Recognition of MobB by an antibody Fv

The site on molybdopterin-guanine dinucleotide biosynthesis protein B (MobB) is built largely from loops, where prolines and aliphatic side chains lie among charged groups and exposed backbone. A binder must cover the nonpolar surface while compensating the polar groups it takes from water. The structures here are models, and every effect on binding is calculated rather than measured.

Target: MNPPVVCFVGPSGSGKTTLLEKVVAILSNQGIKVATLKQTHHPVEWDTPGKDTFRMRRAGAAVTLLATPHATFLAQPAAAPQPLEALLPLLPPADLVLAEGFKSSPFPKLAVLRAAHPWNPGDLIHVVALACDLPPSDAPWRHLDINAPAAVAAWLQERLP

Starting Fv, the first working design: VH: EVQLVESGGGLVQPGGSLRLSCAASGFTFSAYIMHWVRQAPGKGLEWVASIIVPSGKTSYADSVKGRFTISADTSKNTAYLQMNSLRAEDTAVYYCARPGENLRTRIYFLYWGQGTLVTVSS VL: DIQMTQSPSSLSASVGDRVTITCRASQSIIYFLAWYQQKPGKAPKLLIYSATDLQSGVPSRFSGSRSGTDFTLTISSLQPEDFATYYCQQLYSTPYTFGQGTKVEIK

Computed backbone of the complex, before any changes:
């Protein structure tokens, strides 16, 4: 059975990353296995230059895996942003997948909105809720308090099968 | 408790017009996408149109573009399909459909109305 | 546009038979595929969503599988109430195209 996927969407400065982090912590503390995805358009080097894994990737390794006593790190080079189809199989079994971004995907969206950074999620397909500080007066979706991540986590949990 | 009831079908001559209605109840109509699907007698299912009710954004099959208009009236919890310049090939049972409410089924056409028959004949 | 090629167009089977229906997408749709059952004079009924997930209230003899762009609906032991027409549909992008349908008839 495929886990449900929810995309947290909103512009830079909307607070979606902060909300997502707090929601993940709450759900994980309740024993829910949460996987996360994020797409960024900025180049990111997250490995330490000079380390063995960094050197192997620079030398052209097709994939590198670092196993530590506490974590496993997998790095797969890509020539371009990977489509969602390529990313989902990389996830271990999970009860829920929370993605940051992917607003154009068919997956359900939780739109994150602050009044200081207004935007209109109405054109997005499958918006299921609005997490906001000041709800728009005519928004049709369920309003969740962006400053109450426990309420957001509970709302998500109630809608799991 | 979720109910979709289509109405407005009937016999119409080629070049004529009809307006179909899909009356919705048991859910927050304004938060959903709504779909129209048709089935010609003895034939398969064909997606016709969709409307994202919150914004009114629409999409159409090429076979109906420019002739059919999907709309929604949130004060009446009703989706509409205005069909103009009707042709014999538009003869079909017309269904409205809605996605499921939970996160897994939200994309797929879970709820269907009973259908309303449109016959385009001289 | 994404074409959904469904096969066979019809089949004859006996109660207790294992029945397999296939659907191929013309491009990747990930797993955004539904299977529907339709009986004469009735609206379609959702059986399988997300290629493999069984809708609530649907008997466990129905199952779905995916291999790339190839999708399969299986009825493990056909029952009298399963004689119907079956459709696949992709929900990845508009137009939300259906397969041509497979009529399952009693032998």
């Amino acid at each position: 059975m495929n886990p449900p996927v929810v995309c947290f969407v909103g512009p830079s400065g909307s607070g979606k990353t902060t909300l997502l982090e707090k929601v993940v912590a709450i759900l994980s503390n309740q024993g829910i296995k949460v996987a996360t995805l994020k797409q960024t358009h900025h180049p990111v080097e997250w490995d330490t230059p000079g380390k063995d894994t960094f050197r192997m990737r620079r030398a052209g390794a097709a994939v590198t895996l670092l196993a530590t006593p506490h974590a496993t790190f997998l790095a797969q080079p890509a020539a371009a942003p990977q489509p969602l189809e390529a990313l989902l199989p990389l996830l271990p079994p999970a009860d829920l997948v929370l993605a940051e971004g992917f607003k154009s995907s068919p997956f359900p969206k939780l739109a994150v909105l602050r009044a200081a950074h207004p935007w209109n999620p109405g054109d997005l397909i499958h918006v299921v809720a609005l997490a906001c500080d000041l709800p728009p007066s005519d928004a049709p979706w369920r309003h969740l308090d962006i400053n109450a991540p426990a309420a957001v986590a509970a709302w998500l949990q109630e809608r799991l099968p | 408790e979720v109910q979709l009831v289509e109405s407005g079908g009937g016999l119409v001559q080629p070049g004529g017009s009809l307006r179909l209605s899909c009356a919705a109840s048991g859910f927050t109509f304004s938060a959903y996408i709504m779909h129209w699907v048709r089935q010609a007698p003895g034939k398969g299912l064909e997606w016709v149109a969709s409307i994202i009710v919150p914004s009114g954004k629409t999409s159409y099959a090429d076979s109906v573009k420019g002739r059919f208009t999907i709309s929604a009236d949130t004060s009446k919890n009703t989706a509409y399909l205005q069909m103009n310049s009707l042709r014999a090939e538009d003869t079909a049972v017309y269904y409205c459909a809605r996605p499921g409410e939970n996160l897994r089924t939200r994309i797929y056409f879970l709820y269907w109305g009973q259908g309303t028959l449109v016959t385009v004949s001289s | 546009d994404i074409q959904m090629t469904q096969s066979p167009s019809s089949l004859s089977a006996s109660v207790g038979d294992r029945v397999t229906i296939t659907c191929r997408a013309s491009q990747s749709i990930i797993y955004f595929l539904a299977w529907y059952q339709q009986k004469p004079g009735k609206a379609p009924k959702l059986l399988i969503y997300s290629a493999t997930d069984l809708q609530s209230g649907v008997p466990s003899r129905f199952s779905g599988s995916r291999s790339g762009t190839d999708f399969t609906l299986t009825i493990s032991s056909l029952q009298p109430e399963d004689f119907a027409t079956y459709y696949c549909q992709q929900l990845y992008s508009t137009p939300y195209t259906f397969g041509q349908g497979t009529k399952v008839e009693i032998k």

Residues are numbered sequentially along each chain, without an antibody numbering scheme.

1. Heavy-chain p.Asn102Ser shortens a CDR-H3 residue that only grazes target Arg159. Set against the working design, the mutant is predicted to bind better, and it is carried forward. Ser102 has no lasting target contact, but heavy-chain Arg104 leaves target Pro161 and hydrogen-bonds to the backbone of target Leu160. The smaller residue may let the loop settle differently.

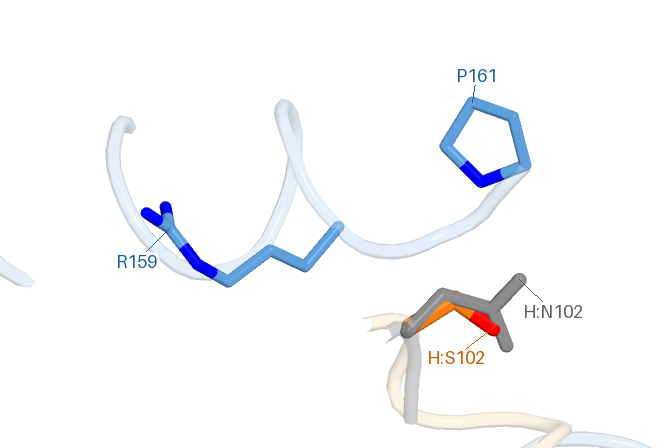
Heavy-chain p.Asn102Ser near target Arg159 and Pro161, with the old side chain gray, the new one orange and target residues blue. Throughout, dashed lines are the polar contacts of just the one model drawn; only those that persist from model to model count as bonds in the text.

2. Heavy-chain p.Arg106Gln replaces a CDR-H3 arginine that lies against target Pro108, His126 and Val128 and hydrogen-bonds to the Val127 backbone. It is expected to weaken the complex greatly. Glutamine keeps Pro108 and Val128 but loses His126 and the hydrogen bond, and the Fv shifts. A shorter, neutral donor apparently cannot anchor the loop here.

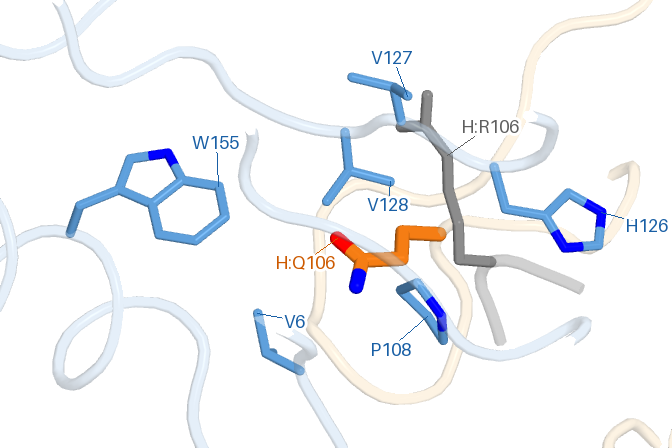
Heavy-chain p.Arg106Gln with target Pro108, His126, Val127 and Val128.

3. Heavy-chain p.Ser30Gly + p.Pro54Val + p.Pro99Glu alters all three heavy-chain CDRs. Ser30 brushes target Pro140, Pro54 rests on target Pro140 and Trp141, and Pro99 has no stable partner. The mutant performs better in prediction and becomes the working design. Gly30 still brushes Pro140, Val54 adds target Gly122, and Glu99 hydrogen-bonds to target His126. Both the wider packing and the new bond could help, but their shares cannot be separated.

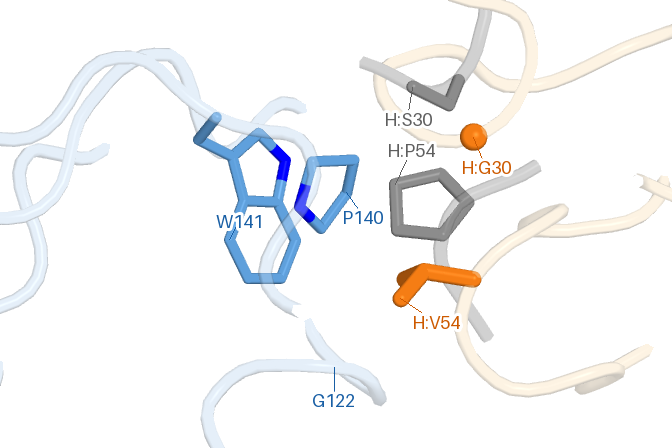
Heavy-chain p.Pro54Val and p.Ser30Gly with target Gly122, Pro140 and Trp141.

4. Light-chain p.Asp53Lys reverses a CDR-L2 charge that sits against target Met1 and hydrogen-bonds to the Asn2 backbone. Predicted binding worsens sharply. Lysine scarcely reaches Asn2, and heavy-chain Arg104 also loses Met1. Lysine cannot accept a hydrogen bond as the carboxylate does, which probably loosens the hold on the target's amino terminus.

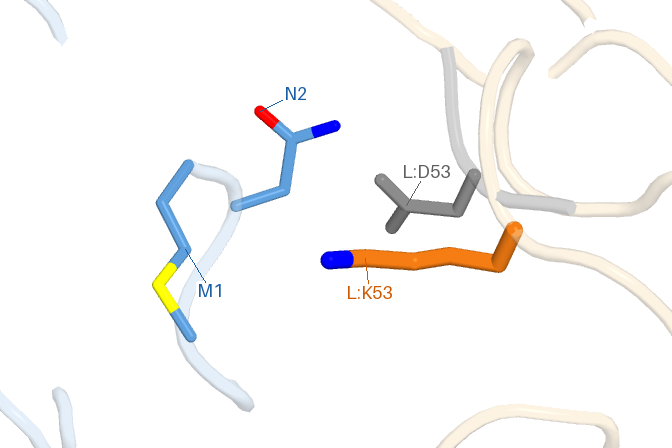
Light-chain p.Asp53Lys with target Met1 and Asn2.

5. Heavy-chain p.Val54Phe + p.Arg104Val + p.Ile107Asn changes three contact residues. On the target, Val54 covers Gly122, Pro140 and Trp141; Arg104 touches Met1 and Pro4 and bonds to the Asn2 and Leu160 backbones; Ile107 meets Pro106, Phe107 and His126. The model suggests that the combination hinders recognition. Phe54 adds target Asp138, and Asn107 hydrogen-bonds to His126 and the Pro106 backbone while losing Phe107. Val104 retains only Pro4. Losing the arginine's backbone bonds is a plausible, unisolated cause.

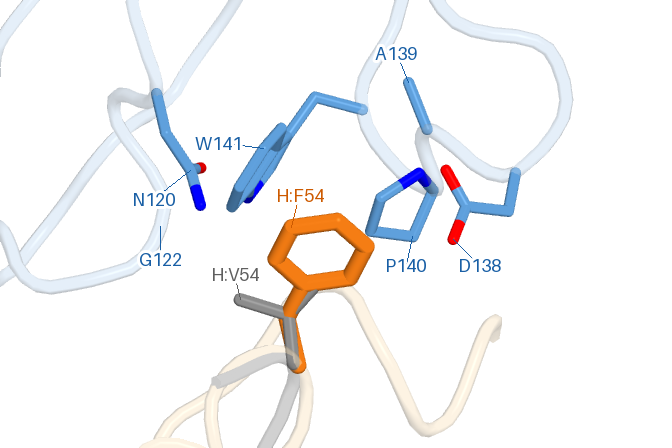
Heavy-chain p.Val54Phe with target Gly122, Asp138, Pro140 and Trp141.

6. Light-chain p.Ser28Tyr + p.Tyr31Phe + p.Tyr96Leu affects CDR-L1 and CDR-L3. Ser28 hydrogen-bonds to target Glu85, Tyr31 contacts target Asn2 and Phe107, and Tyr96 skims target Ile125. Computed affinity stands below that of the working design. Tyr28 meets Glu85 without a hydrogen bond, Phe31 exchanges Asn2 for target Leu88, and Leu96 loses touch. These contacts do not single out a cause.

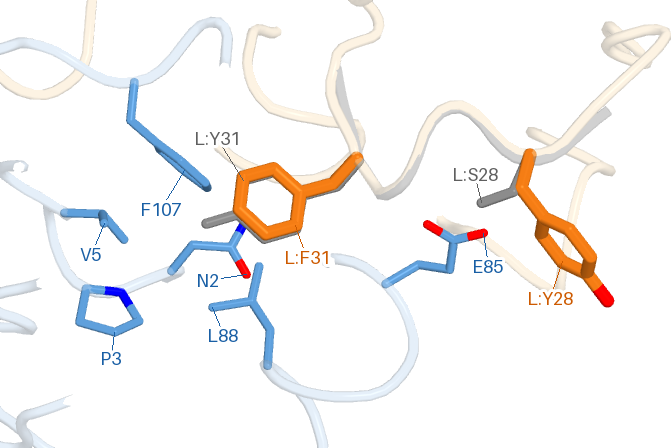
Light-chain p.Tyr31Phe and p.Ser28Tyr with target Asn2, Glu85, Leu88 and Phe107.

7. Heavy-chain p.Ile52Ser + light-chain p.Ser28Arg + light-chain p.Asp53Arg replaces the CDR-H2 residue covering target Asp123 and Ile125, along with the partners of target Glu85 and Asn2. Against the working design, predicted binding is far inferior. Arg28 forms a salt bridge with Glu85, but Ser52 gives up the packing, Arg53 hardly touches Asn2, and the Fv moves. A second cation at light-chain 53 may repeat the lysine's problem.

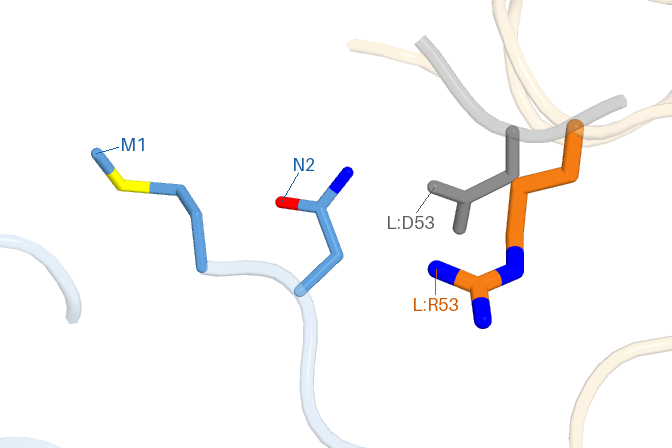
Light-chain p.Asp53Arg with target Met1 and Asn2.

8. Light-chain p.Tyr49Asn changes a framework residue with no persistent target contact. It is expected to leave the complex about as stable, and the working design stays. Asparagine finds no partner either, and heavy-chain Arg104 slips off target Pro4 at no evident cost. Position 49 seems peripheral.

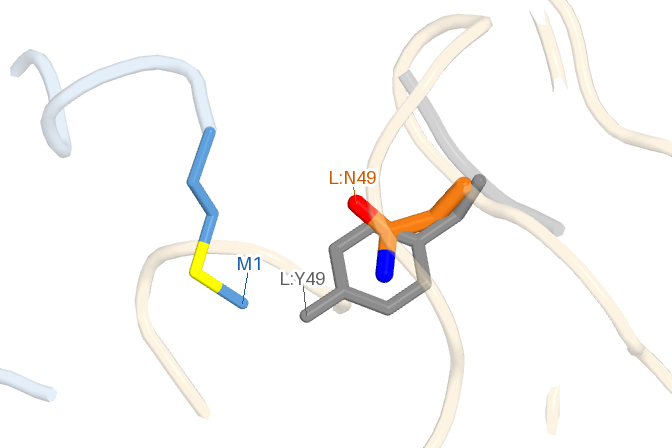
Light-chain p.Tyr49Asn near target Met1.

9. Heavy-chain p.Gly30Lys + heavy-chain p.Arg106Lys + light-chain p.Tyr49Ile combines two sites of little or no contact with the arginine that now engages target His126, Val128 and the Val127 backbone. The mutant is predicted to perform on par with the working design and is not adopted. Lys106 preserves those interactions, suggesting that another long cationic donor can serve. Lys30 forms a salt bridge with target Asp138, Ile49 remains unengaged, and heavy-chain Glu99 loses its bond to His126, so gains may mask losses.

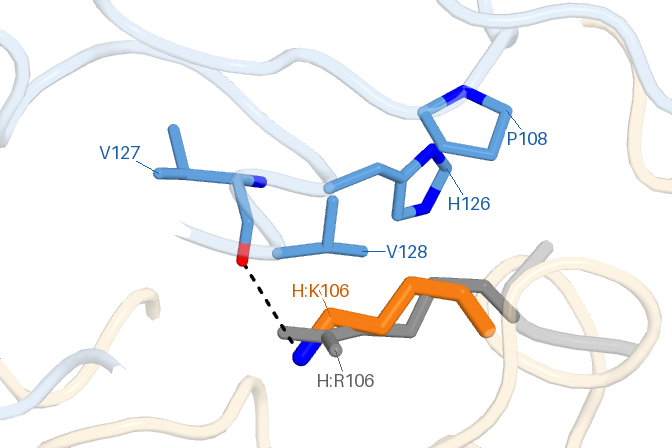
Heavy-chain p.Arg106Lys with target His126, Val127 and Val128.

10. Light-chain p.Tyr49Gln + p.Asp53Lys + p.Tyr96Ala removes the aspartate on target Met1 and Asn2, and two tyrosines that contact the target little if at all. Modelled binding worsens greatly. Lys53 again only grazes Asn2, while Gln49 and Ala96 have no partners. Since p.Asp53Lys alone is very damaging in the model, it could account for the result.

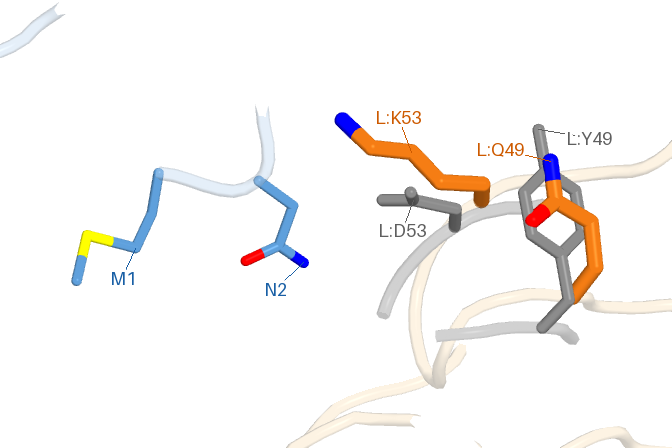
Light-chain p.Asp53Lys and p.Tyr49Gln with target Met1 and Asn2.

11. Heavy-chain p.Arg106Phe puts an aromatic ring in place of the donor to the target Val127 backbone. The model suggests that this severely hinders recognition. Phenylalanine lies against target Pro108 and His126 but loses Val128 and offers no side-chain hydrogen bond. Nonpolar contact alone appears insufficient here.

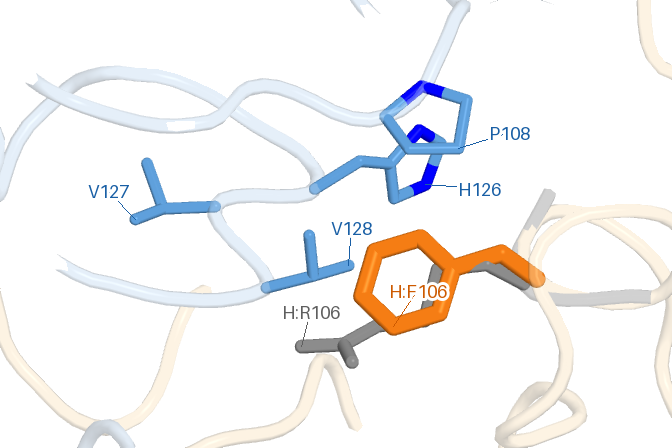
Heavy-chain p.Arg106Phe with target Pro108, His126, Val127 and Val128.

12. Heavy-chain p.Leu103Phe enlarges the CDR-H3 residue seated among target Val6, Pro108 and Arg159. Predicted affinity falls below that of the working design. The ring additionally reaches target Pro4, Val128 and Leu156, yet heavy-chain Ile52, Glu99 and Arg104 lose target Ile125, His126 and Met1, respectively. Its bulk may fill the hollow at the expense of the surrounding fit.

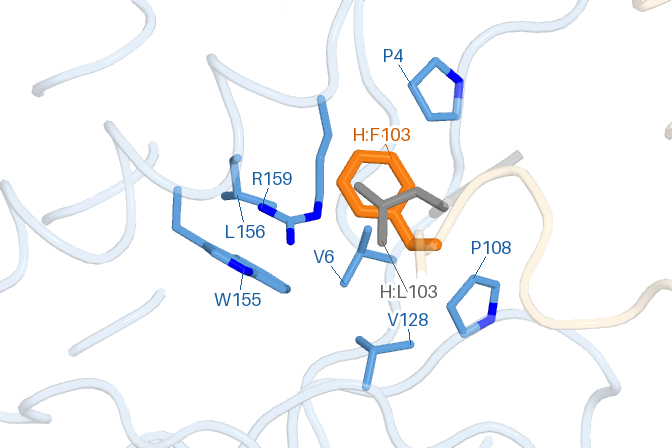
Heavy-chain p.Leu103Phe with target Pro4, Val6, Pro108, Val128, Leu156 and Arg159.

13. Light-chain p.Ile30Tyr replaces a CDR-L1 residue resting on target Leu84 and Glu85. Compared with the working design, the mutant is predicted to be the superior binder, and it takes over. Tyrosine covers target Glu85 and Ala86, light-chain Tyr31 gains target Leu88, and light-chain Phe32 gains Glu85. Broader aromatic coverage of this helix seems to outweigh the lost hydrogen bond from light-chain Ser28 to Glu85.

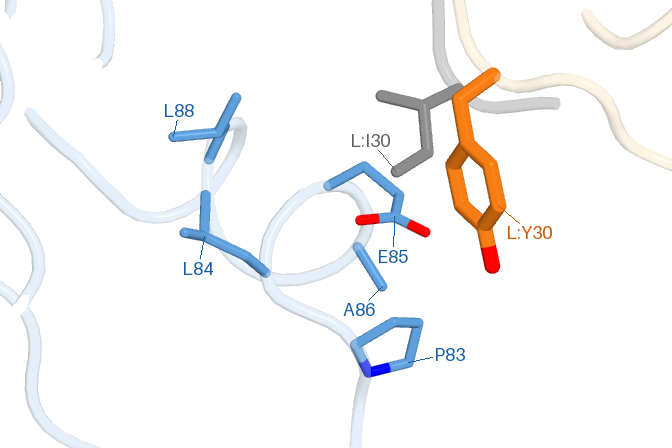
Light-chain p.Ile30Tyr with target Leu84, Glu85, Ala86 and Leu88.

14. Heavy-chain p.Glu99Gln + heavy-chain p.Arg106Glu + light-chain p.Ser50Leu alters the hydrogen-bond partners of target His126, Val127 and Asn2, respectively. The combination is expected to weaken the complex severely. Leu50 keeps the bond, which uses its backbone, but Gln99 merely brushes His126, and Glu106 packs without bonding to Val127. A carboxylate cannot donate to a backbone carbonyl, so position 106 is a likely contributor.

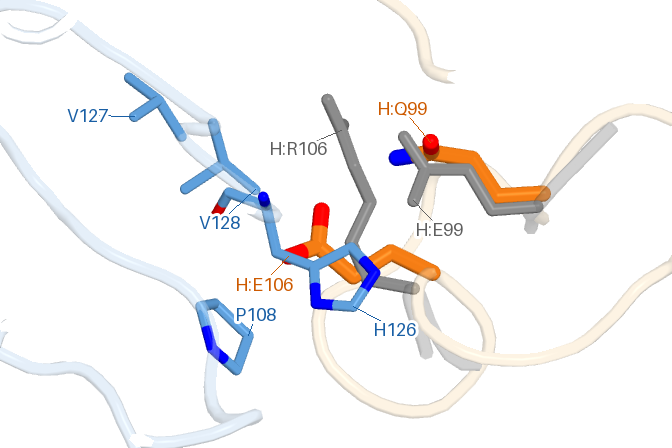
Heavy-chain p.Arg106Glu and p.Glu99Gln with target His126, Val127 and Val128.

15. Light-chain p.Tyr31Val trims the CDR-L1 ring contacting target Asn2, Leu88 and Phe107. In prediction the mutant performs about as well as the working design, which is retained. Valine keeps only a glancing contact with Asn2, so the ring's packing apparently adds little net stability.

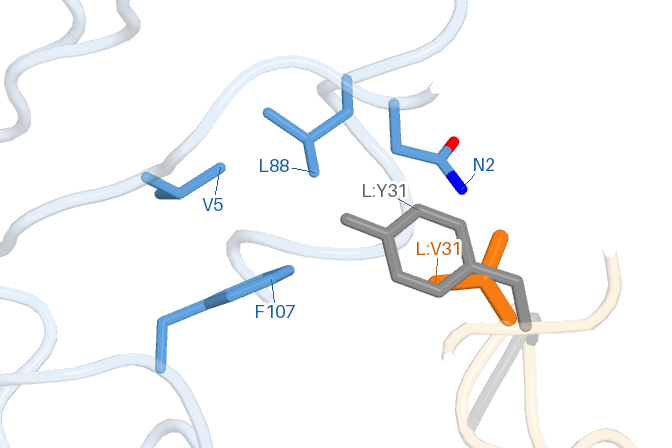
Light-chain p.Tyr31Val with target Asn2, Leu88 and Phe107.

The best design is mutant 13, carrying heavy-chain p.Ser30Gly + p.Pro54Val + p.Pro99Glu + p.Asn102Ser and light-chain p.Ile30Tyr. Its interface is modelled with confidence, and it is predicted to bind far better than the starting Fv.

Final Fv: VH: EVQLVESGGGLVQPGGSLRLSCAASGFTFGAYIMHWVRQAPGKGLEWVASIIVVSGKTSYADSVKGRFTISADTSKNTAYLQMNSLRAEDTAVYYCAREGESLRTRIYFLYWGQGTLVTVSS VL: DIQMTQSPSSLSASVGDRVTITCRASQSIYYFLAWYQQKPGKAPKLLIYSATDLQSGVPSRFSGSRSGTDFTLTISSLQPEDFATYYCQQLYSTPYTFGQGTKVEIK

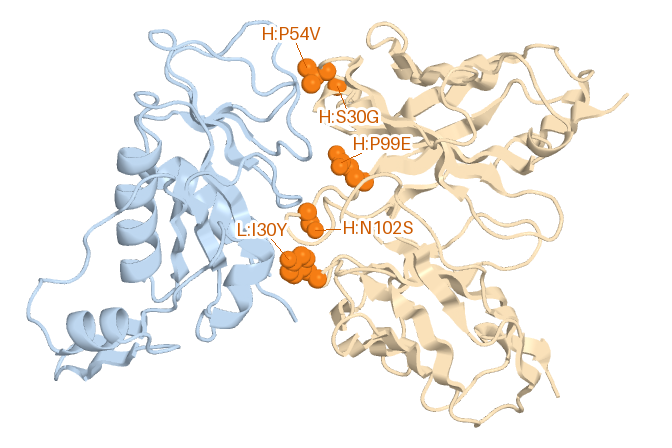
The final complex, with the target pale blue, the Fv pale orange and side chains that differ from the start as orange spheres.

The predictions favor two polar anchors: a long cationic donor at heavy-chain 106 for the target Val127 backbone, and aspartate at light-chain 53 for target Met1 and Asn2. They also favor leucine at heavy-chain 103 against target Val6 and Pro108, tyrosine at light-chain 30 over target Glu85 and Ala86, and serine over asparagine at heavy-chain 102. Support for heavy-chain Ile52, Val54, Glu99, Arg104 and Ile107 comes only from combined mutations, while light-chain 31 and 49 appear tolerant. The models argue against glutamine, phenylalanine and probably glutamate at heavy-chain 106, a cation at light-chain 53, and phenylalanine at heavy-chain 103, where added contacts come with lost ones nearby.